# Substitutions in an antibody Fv modelled against a YbhB/YbcL family protein

The target is a YbhB/YbcL family Raf kinase inhibitor-like protein from Microbacteriaceae. Its site consists mostly of loops, with a short helical stretch and several acidic side chains.

Target sequence: MPNDPYEKLAPVPKLAVRAPFTNGDTLPDANVAPSHGGQGRSPALEWDAVDGAAAYLVTCYDPDAPTMSGFWHWVVYNIPGGVTSLPEGAGTGDEVDLPEGAKAGFNETLGREYRGAAPPAGHGPHRYFFTVSALDATLDIPDNLTGARVNFMAREHVIARGHVHAVFENTGA

Starting Fv: VH: EVQLQESGPSLVKPSQTLSLTCSVTGDSSKKKAWSWIRKFPGNKLEYMGYITSKRTTFYHPSLKSRISITRDTSKNQHYLQLSSVTTEDTATYYCANVKLVYWGEGTLVTVSA VL: DIVLTQSPATLSVTPGDSVSLSCRASQSIMRLLHWYQQKSHESPRLLIKYASNLESGIPSRFSGSGSGTDFTLSINSVETEDFGMYFCQQKLSLPFTFGGGTKLEIK

The predicted pose of the binder on its target:
Amino acid sequence: MPNDPYEKLAPVPKLAVRAPFTNGDTLPDANVAPSHGGQGRSPALEWDAVDGAAAYLVTCYDPDAPTMSGFWHWVVYNIPGGVTSLPEGAGTGDEVDLPEGAKAGFNETLGREYRGAAPPAGHGPHRYFFTVSALDATLDIPDNLTGARVNFMAREHVIARGHVHAVFENTGA
Amino acid sequence: EVQLQESGPSLVKPSQTLSLTCSVTGDSSKKKAWSWIRKFPGNKLEYMGYITSKRTTFYHPSLKSRISITRDTSKNQHYLQLSSVTTEDTATYYCANVKLVYWGEGTLVTVSA
Amino acid sequence: DIVLTQSPATLSVTPGDSVSLSCRASQSIMRLLHWYQQKSHESPRLLIKYASNLESGIPSRFSGSGSGTDFTLSINSVETEDFGMYFCQQKLSLPFTFGGGTKLEIK
């Protein structure tokens, strides 16, 4: 059974998350890195509003990356509680292109943009989990944290969580 | 208050290059992405493309062989070039931020002989 | 490209009437639809984000609803300053296409 990135998290109510793909679909070329034939844009995302949410945390995480701790492709927190959607390409790396109040944490390349899928050849498919966490407070945290650290700092504030994932494989061709 | 203003020629001959400037005032951020939109006679709006602070661009597929969007952050300006224009390019051209909250006043460009 | 079809093309009303403008997408766009108003000789103005979120400074007589492929902009008790063009725009995928517009005019 593949590694479940949610297995050890404190249980919370589920929220529905939607994207231009459903669980197990091939990740669209729009969301794949240019080096692998894509356009490198973050997907459009939408989720159900959660009563009591002051903010949302949106991440893209590859647990299959050969780093012993996965690869965080995108980290956006403090999305205002009244906002339940992001358009395609929101992850430019510039916070002014996100909803007002939202902040970008560091992805695994220490940038703030959405990093498109670029798995190594010969690994088989990697899974790309787009997770939305509803928070009961905005996070007052340093602005230089990576995805794992942002999730750790948010852990006591999460009141609901949901995700959708897609897969992408670099066949070496 | 953020204000955008388009400038450039109002009349362009067919086959020439249409060049417009968008000047931004009231916004000290150099990190916004900027877009161009045009409105044809008959009220049809077309999203032409954008440029990010890192100069990554998107261009509408129907325009990508003819369009160039560039920026000069020191002048707080961004630019549209559309080559090989025809009368079908007659439109009011708007600049806006990528969120389409701040729009310029628009400039009518007529393409005719 | 995702096609947005707005209906009716023209809607003639008397001030005080309540109206609904339709926008239909050629495929599901979830709730990623924005509404804009454009009065004569003015730039477009953002009214509604993400199908139903009223933009700051927009009167509460405007509201939006829908998801998937069918969306509605409602104006409760039309005022004289509301006459003009209304456009929908999808934000699901680039290019972010617009609908053909609905003209709201005085009867």

The site centres on target residues G82 to L98, together with R18, A19, R41, A44 and E46. Binder residues are marked HC (heavy chain) or LC (light chain), and unmarked residues belong to the target. Numbering is sequential along each chain. All structures and changes in binding described here are computed, not measured. Each candidate is built on the baseline, the best design so far.

## 1. LC R31->Y

LC R31, in CDR-L1, forms a salt bridge with E46 and hydrogen bonds to T84 and the W47 backbone, while lying near the like-charged R18. The LC R31->Y variant is predicted to bind far less tightly than the baseline. It cannot be placed reliably on the target. Losing the charge pair and arginine's hydrogen bonds probably outweighs any relief of repulsion from R18.

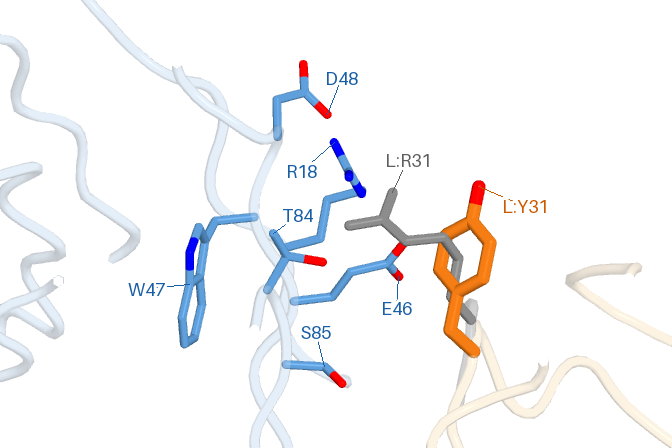
LC R31->Y beside target R18, E46, W47 and T84, with the old side chain gray, the new one orange and target residues blue. Throughout, dashed lines are the polar contacts of just the one model drawn; the text follows the consensus of the predictions, so the two can differ.

## 2. LC N53->S and LC K91->I

LC N53, in CDR-L2, hydrogen bonds to the G82 backbone. LC K91, in CDR-L3, rests on P87 and shares a main-chain hydrogen bond with E88. Carrying both substitutions, the binder is expected to attach much less firmly. No dependable structure results. Serine may fall short of G82, or branched isoleucine may distort its loop, but the effects cannot be separated.

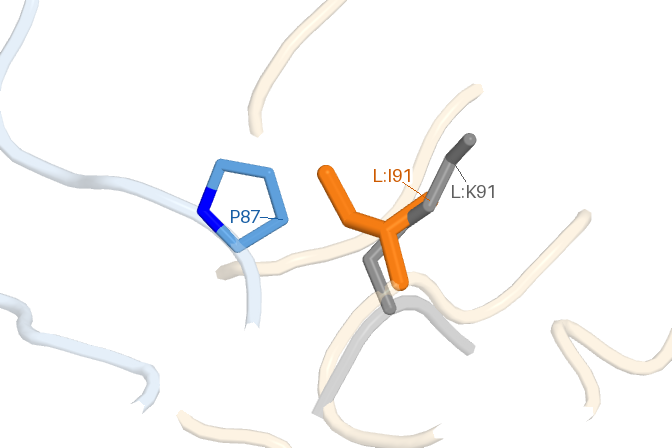
LC K91->I beside target P87.

## 3. LC L94->Y

LC L94, in CDR-L3, lies against R41 and hydrogen bonds to E88 through its backbone. The binder bearing LC L94->Y is predicted to outperform the baseline, and the substitution is kept. Tyrosine preserves these contacts and also packs against E88, while HC Y50 meets T92 and LC L32 meets A44. The broad ring probably covers the long side chains of R41 and E88 better than leucine does.

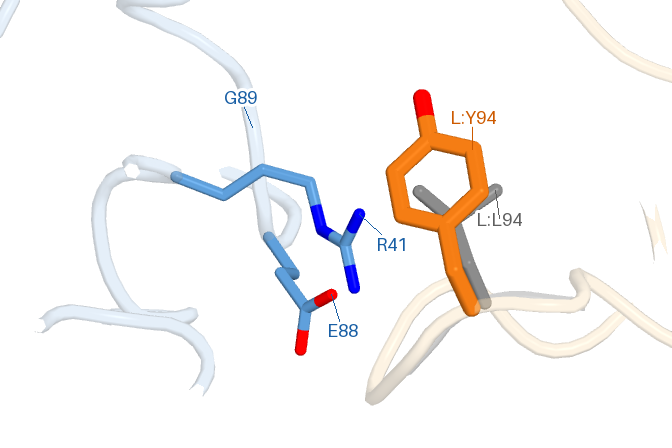
LC L94->Y beside target R41, E88 and G89.

## 4. HC F58->Y and LC L32->A

HC F58, in CDR-H2, grazes R41, and LC L32, in CDR-L1, sits against A44. This variant is predicted to bind far less tightly than the baseline. HC Y58 remains marginal, LC A32 makes no lasting contact, and HC K31, HC K32 and HC K99 lose contacts with D94 or V96. A cavity left by the leucine could shift the whole Fv, although neither substitution is tested alone.

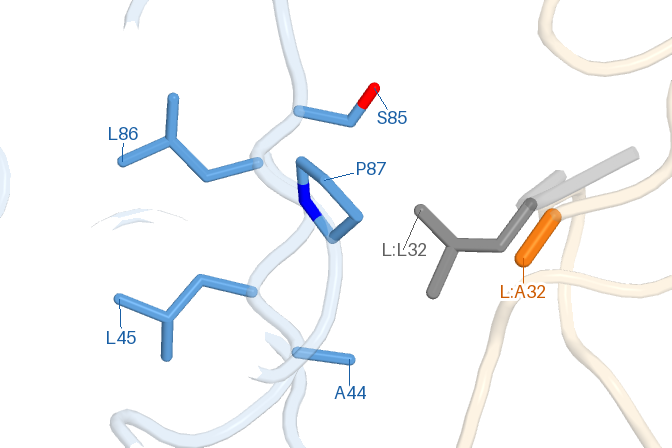
LC L32->A beside target A44, S85, L86 and P87.

## 5. HC K32->Y

HC K32, in CDR-H1, leans on V96 in the target's helical stretch. Carrying HC K32->Y, the binder is expected to attach more firmly, and it becomes the baseline. Tyrosine stays on V96, which HC K31 now also reaches. An aromatic face likely suits this nonpolar valine better than a flexible, charged lysine.

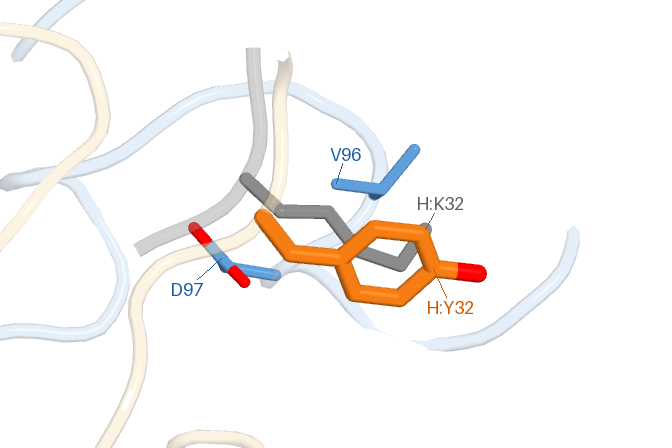
HC K32->Y beside target V96 and D97.

## 6. HC Y50->Q

HC Y50, in CDR-H2, makes only glancing contact with R41 and T92. The binder bearing HC Y50->Q is predicted to fall far short of the baseline. Glutamine has no persistent target contact, and LC Y94 loses its packing against E88, although HC F58 settles onto R41 and T92. The direct contacts hardly explain so large a loss; the ring may support neighbouring binder residues.

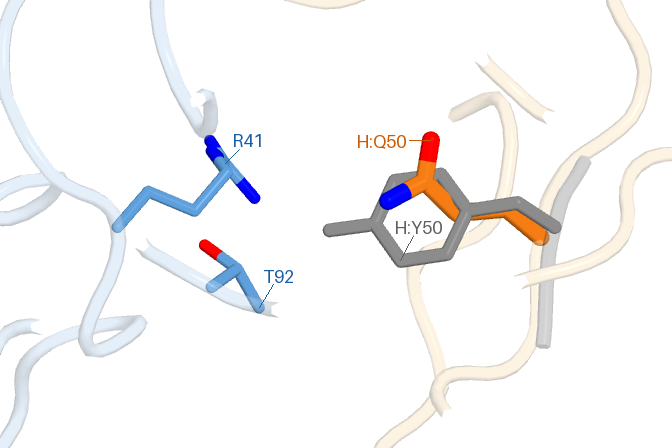
HC Y50->Q beside target R41 and T92.

## 7. HC F58->V and LC Y50->N

HC F58 brushes R41, while LC Y50, in CDR-L2, covers S85 and P87. In the prediction, this variant binds much less tightly than the baseline. HC V58 still only skims R41, LC N50 trades the packing for a hydrogen bond to S85, and LC Y94 no longer packs against E88. A small amide may be a poor replacement for the ring's surface, though HC F58->V could also contribute.

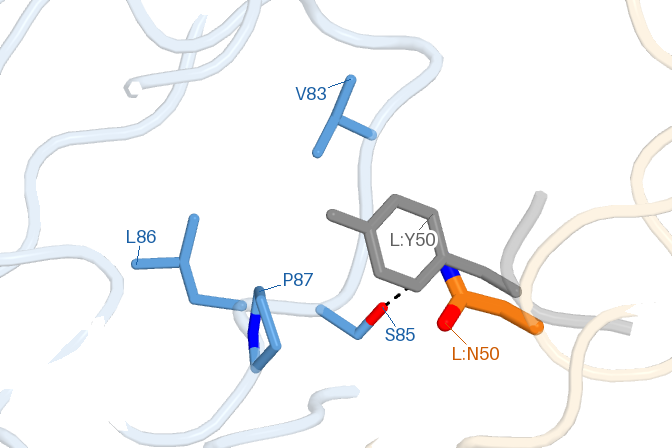
LC Y50->N beside target V83, S85, L86 and P87.

## 8. HC A33->L

HC A33, in CDR-H1, hydrogen bonds to D97 through its backbone. Carrying HC A33->L, the binder is expected to attach far less firmly. Leucine touches T92, G93 and D97, but the hydrogen bond disappears. Its bulk probably holds the backbone away from D97, a cost that the added packing does not repay.

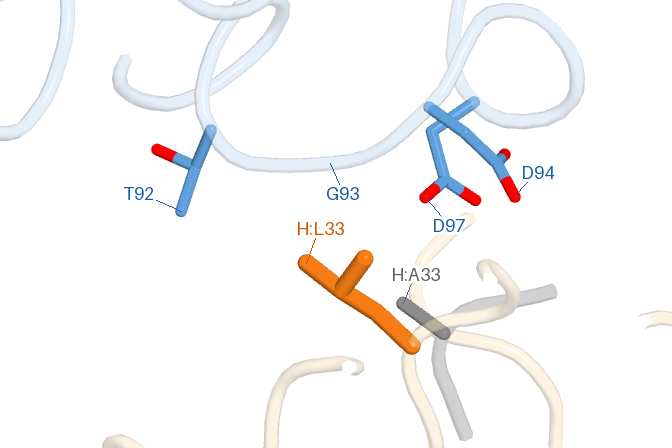
HC A33->L beside target T92, G93, D94 and D97.

## 9. LC Y94->N

LC Y94 lies across R41 and E88, with its backbone hydrogen bonded to E88. The binder bearing LC Y94->N is predicted to underperform the baseline by a wide margin. Its position on the target is uncertain. Asparagine presumably lacks the packing surface that leucine supplies in part and tyrosine more fully.

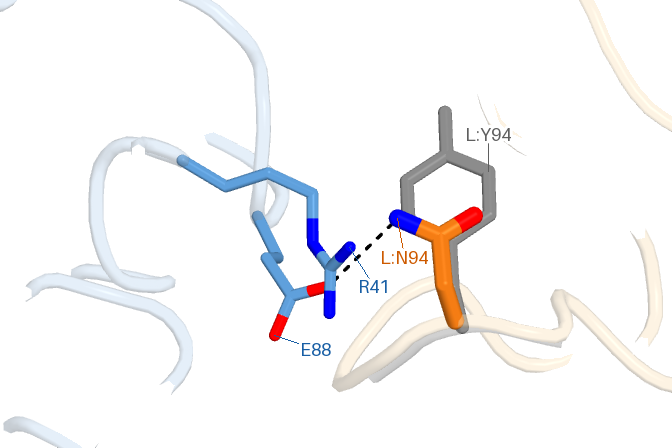
LC Y94->N beside target R41 and E88.

## 10. LC L32->V

In the current baseline, LC L32 lightly touches A44, S85, L86 and P87. The LC L32->V variant is predicted to bind far less tightly than the baseline. There is no trustworthy model of its contacts. Valine is shorter and branches nearer the backbone, so it may leave this space unfilled, as alanine may in candidate 4.

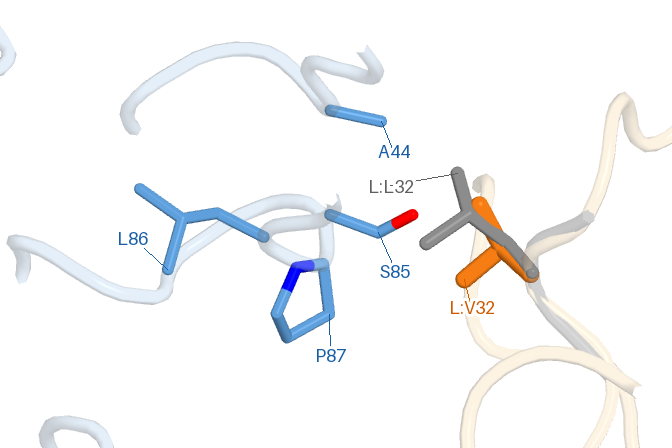
LC L32->V, laid onto the earlier design's pose, beside target A44, S85, L86 and P87.

## 11. HC Y50->F and LC F96->Y

HC Y50 skims R41 and T92, and LC F96, in CDR-L3, presses against E88. With a hydroxyl removed from one ring and added to the other, the binder is expected to attach much less firmly. HC F50 packs against T92 and LC Y96 hydrogen bonds to the E88 backbone, while LC Y94 loses its packing on E88. Packing is also gained elsewhere, so the contacts do not explain the loss, and either substitution could be responsible.

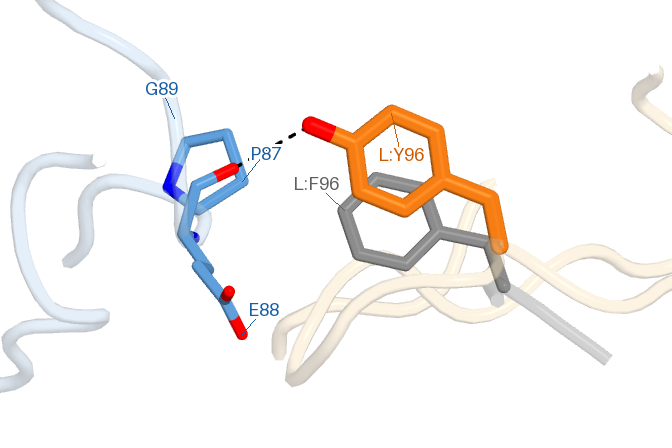
LC F96->Y beside target P87, E88 and G89.

## 12. HC K31->H and LC Y94->R

HC K31, in CDR-H1, lies along D94 and V96, while LC Y94 covers R41 and E88. The binder bearing both substitutions is predicted to perform far below the baseline. No reliable arrangement of the complex emerges. Arginine may be repelled by R41, and histidine gives up most of the positive charge near D94, but their shares are unknown.

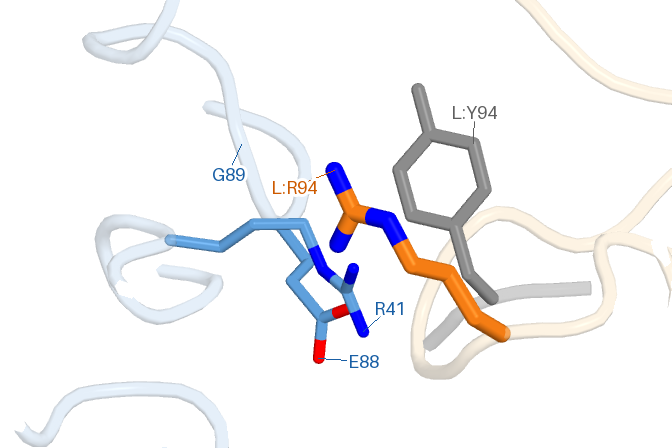
LC Y94->R, laid onto the earlier design's pose, beside target R41, E88 and G89.

## 13. HC S53->I and HC K99->N

HC S53, in CDR-H2, just reaches D94. HC K99, in CDR-H3, hydrogen bonds to the backbones of V96 and L98 and rests on D97. This variant is computed to bind much less tightly than the baseline. HC I53 packs against D94, HC N99 retains only the bond to V96, and HC K31 and HC A33 lose their contacts. Lysine's reach and charge may be missed, or isoleucine may push CDR-H1 away from the target.

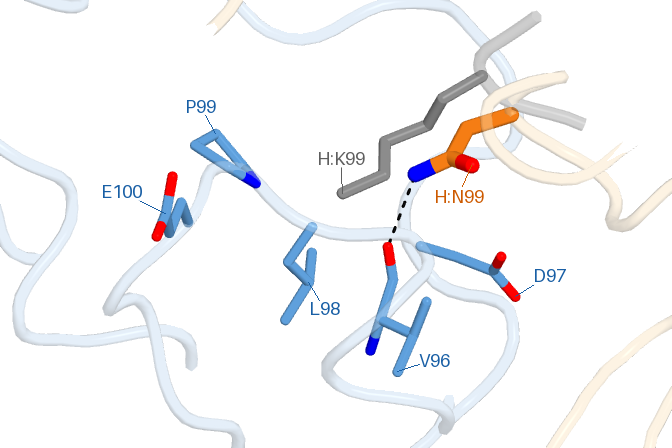
HC K99->N beside target V96, D97 and L98.

## 14. HC V98->K and LC M30->F

HC V98, in CDR-H3, contacts D97, and LC M30, in CDR-L1, lies over R18, A19 and E46. Carrying both substitutions, the binder is expected to attach more firmly, and both are carried forward. HC K98 keeps the D97 contact and adds hydrogen bonds to the backbones of G89 and T92, whereas LC F30 touches the same residues as methionine.

HC T52 now meets G93, and D94 gains a hydrogen bond from HC S53 and a salt bridge from HC K54. Some contacts lapse, including the backbone bond from LC Y94 to E88. Lysine plausibly helps by reaching backbone carbonyls in an acidic region, though this candidate alone cannot assign the credit.

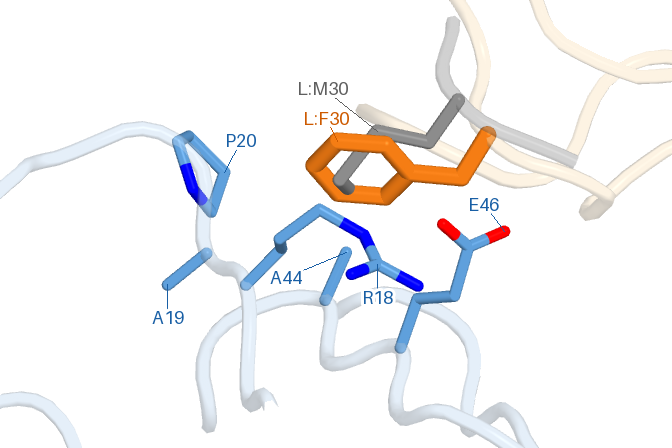
LC M30->F beside target R18, A19 and E46.

## 15. HC K31->E

HC K31 rests against D94. The binder bearing HC K31->E is predicted to underperform the baseline substantially. Glutamate merely grazes V96, HC A33 and HC S53 lose their hydrogen bonds to D97 and D94, and HC T52 leaves G93. Repulsion from these aspartates likely displaces both heavy-chain loops, even though HC K98 gains a salt bridge with D97.

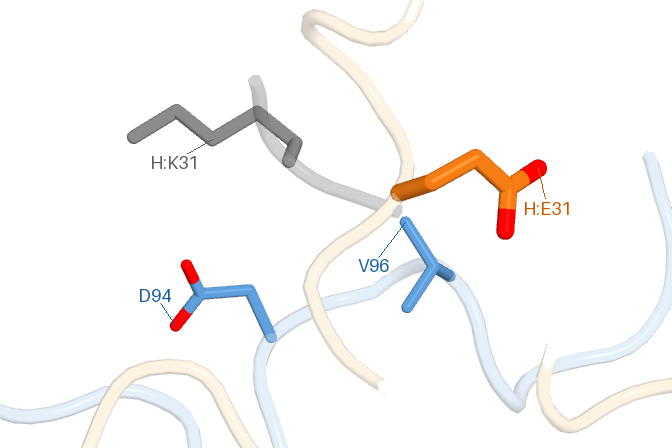
HC K31->E beside target D94 and V96.

## 16. LC F30->M

LC F30, which covers R18, A19 and E46, returns to methionine. The LC F30->M variant is predicted to bind about as tightly as the baseline, which stays in place. Methionine contacts the same residues plus A44, and nearby light-chain contacts rearrange. Either hydrophobic side chain appears adequate, which points to HC V98->K as the main source of the gain in candidate 14.

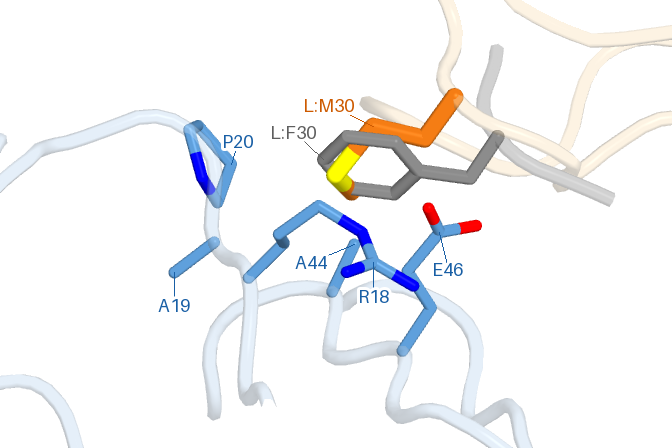
LC F30->M beside target R18, A19, A44 and E46.

## The resulting design

The best design is candidate 14: VH: EVQLQESGPSLVKPSQTLSLTCSVTGDSSKKYAWSWIRKFPGNKLEYMGYITSKRTTFYHPSLKSRISITRDTSKNQHYLQLSSVTTEDTATYYCANKKLVYWGEGTLVTVSA VL: DIVLTQSPATLSVTPGDSVSLSCRASQSIFRLLHWYQQKSHESPRLLIKYASNLESGIPSRFSGSGSGTDFTLSINSVETEDFGMYFCQQKLSYPFTFGGGTKLEIK

It carries HC K32->Y, HC V98->K, LC M30->F and LC L94->Y. It is predicted to bind far better than the starting Fv, and its interface is modelled with confidence.

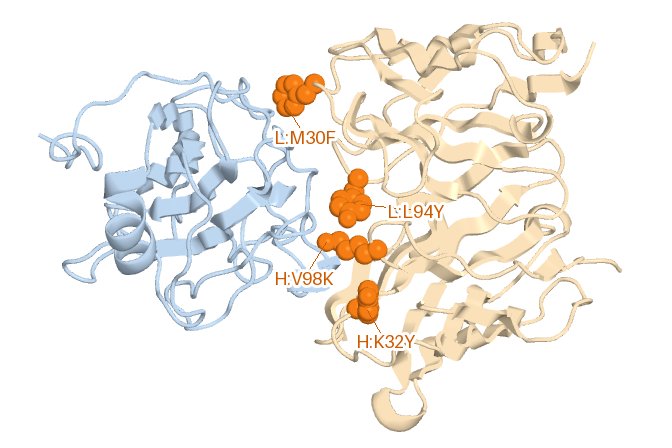
The whole final complex, with the target pale blue, the binder pale orange and side chains that differ from the start as orange spheres.

## What the predictions favor

Along the target stretch from G89 to L98, the predictions favor long, positively charged hydrogen bond donors. HC K98 and HC K99 engage the target backbone, while HC K31 and HC K54 meet D94. Tyrosine at HC 32 suits V96, and a small residue at HC 33 appears to let its backbone reach D97.

Around R41 and S85 to E88, they favor broad packing surfaces: tyrosine at LC 94 and HC 50, and leucine at LC 32. LC Y50, LC N53, LC K91 and LC F96 also line the interface, although, like HC K99, they are changed only in pairs. Beside E46, arginine is preferred to tyrosine at LC 31, while LC 30 accepts methionine or phenylalanine.

The predictions disfavor negative charge at HC 31, added bulk at HC 33, a shorter side chain at LC 32, and amides in place of the rings at HC 50 and LC 94. Even side chains that touch this target only lightly can be costly to replace.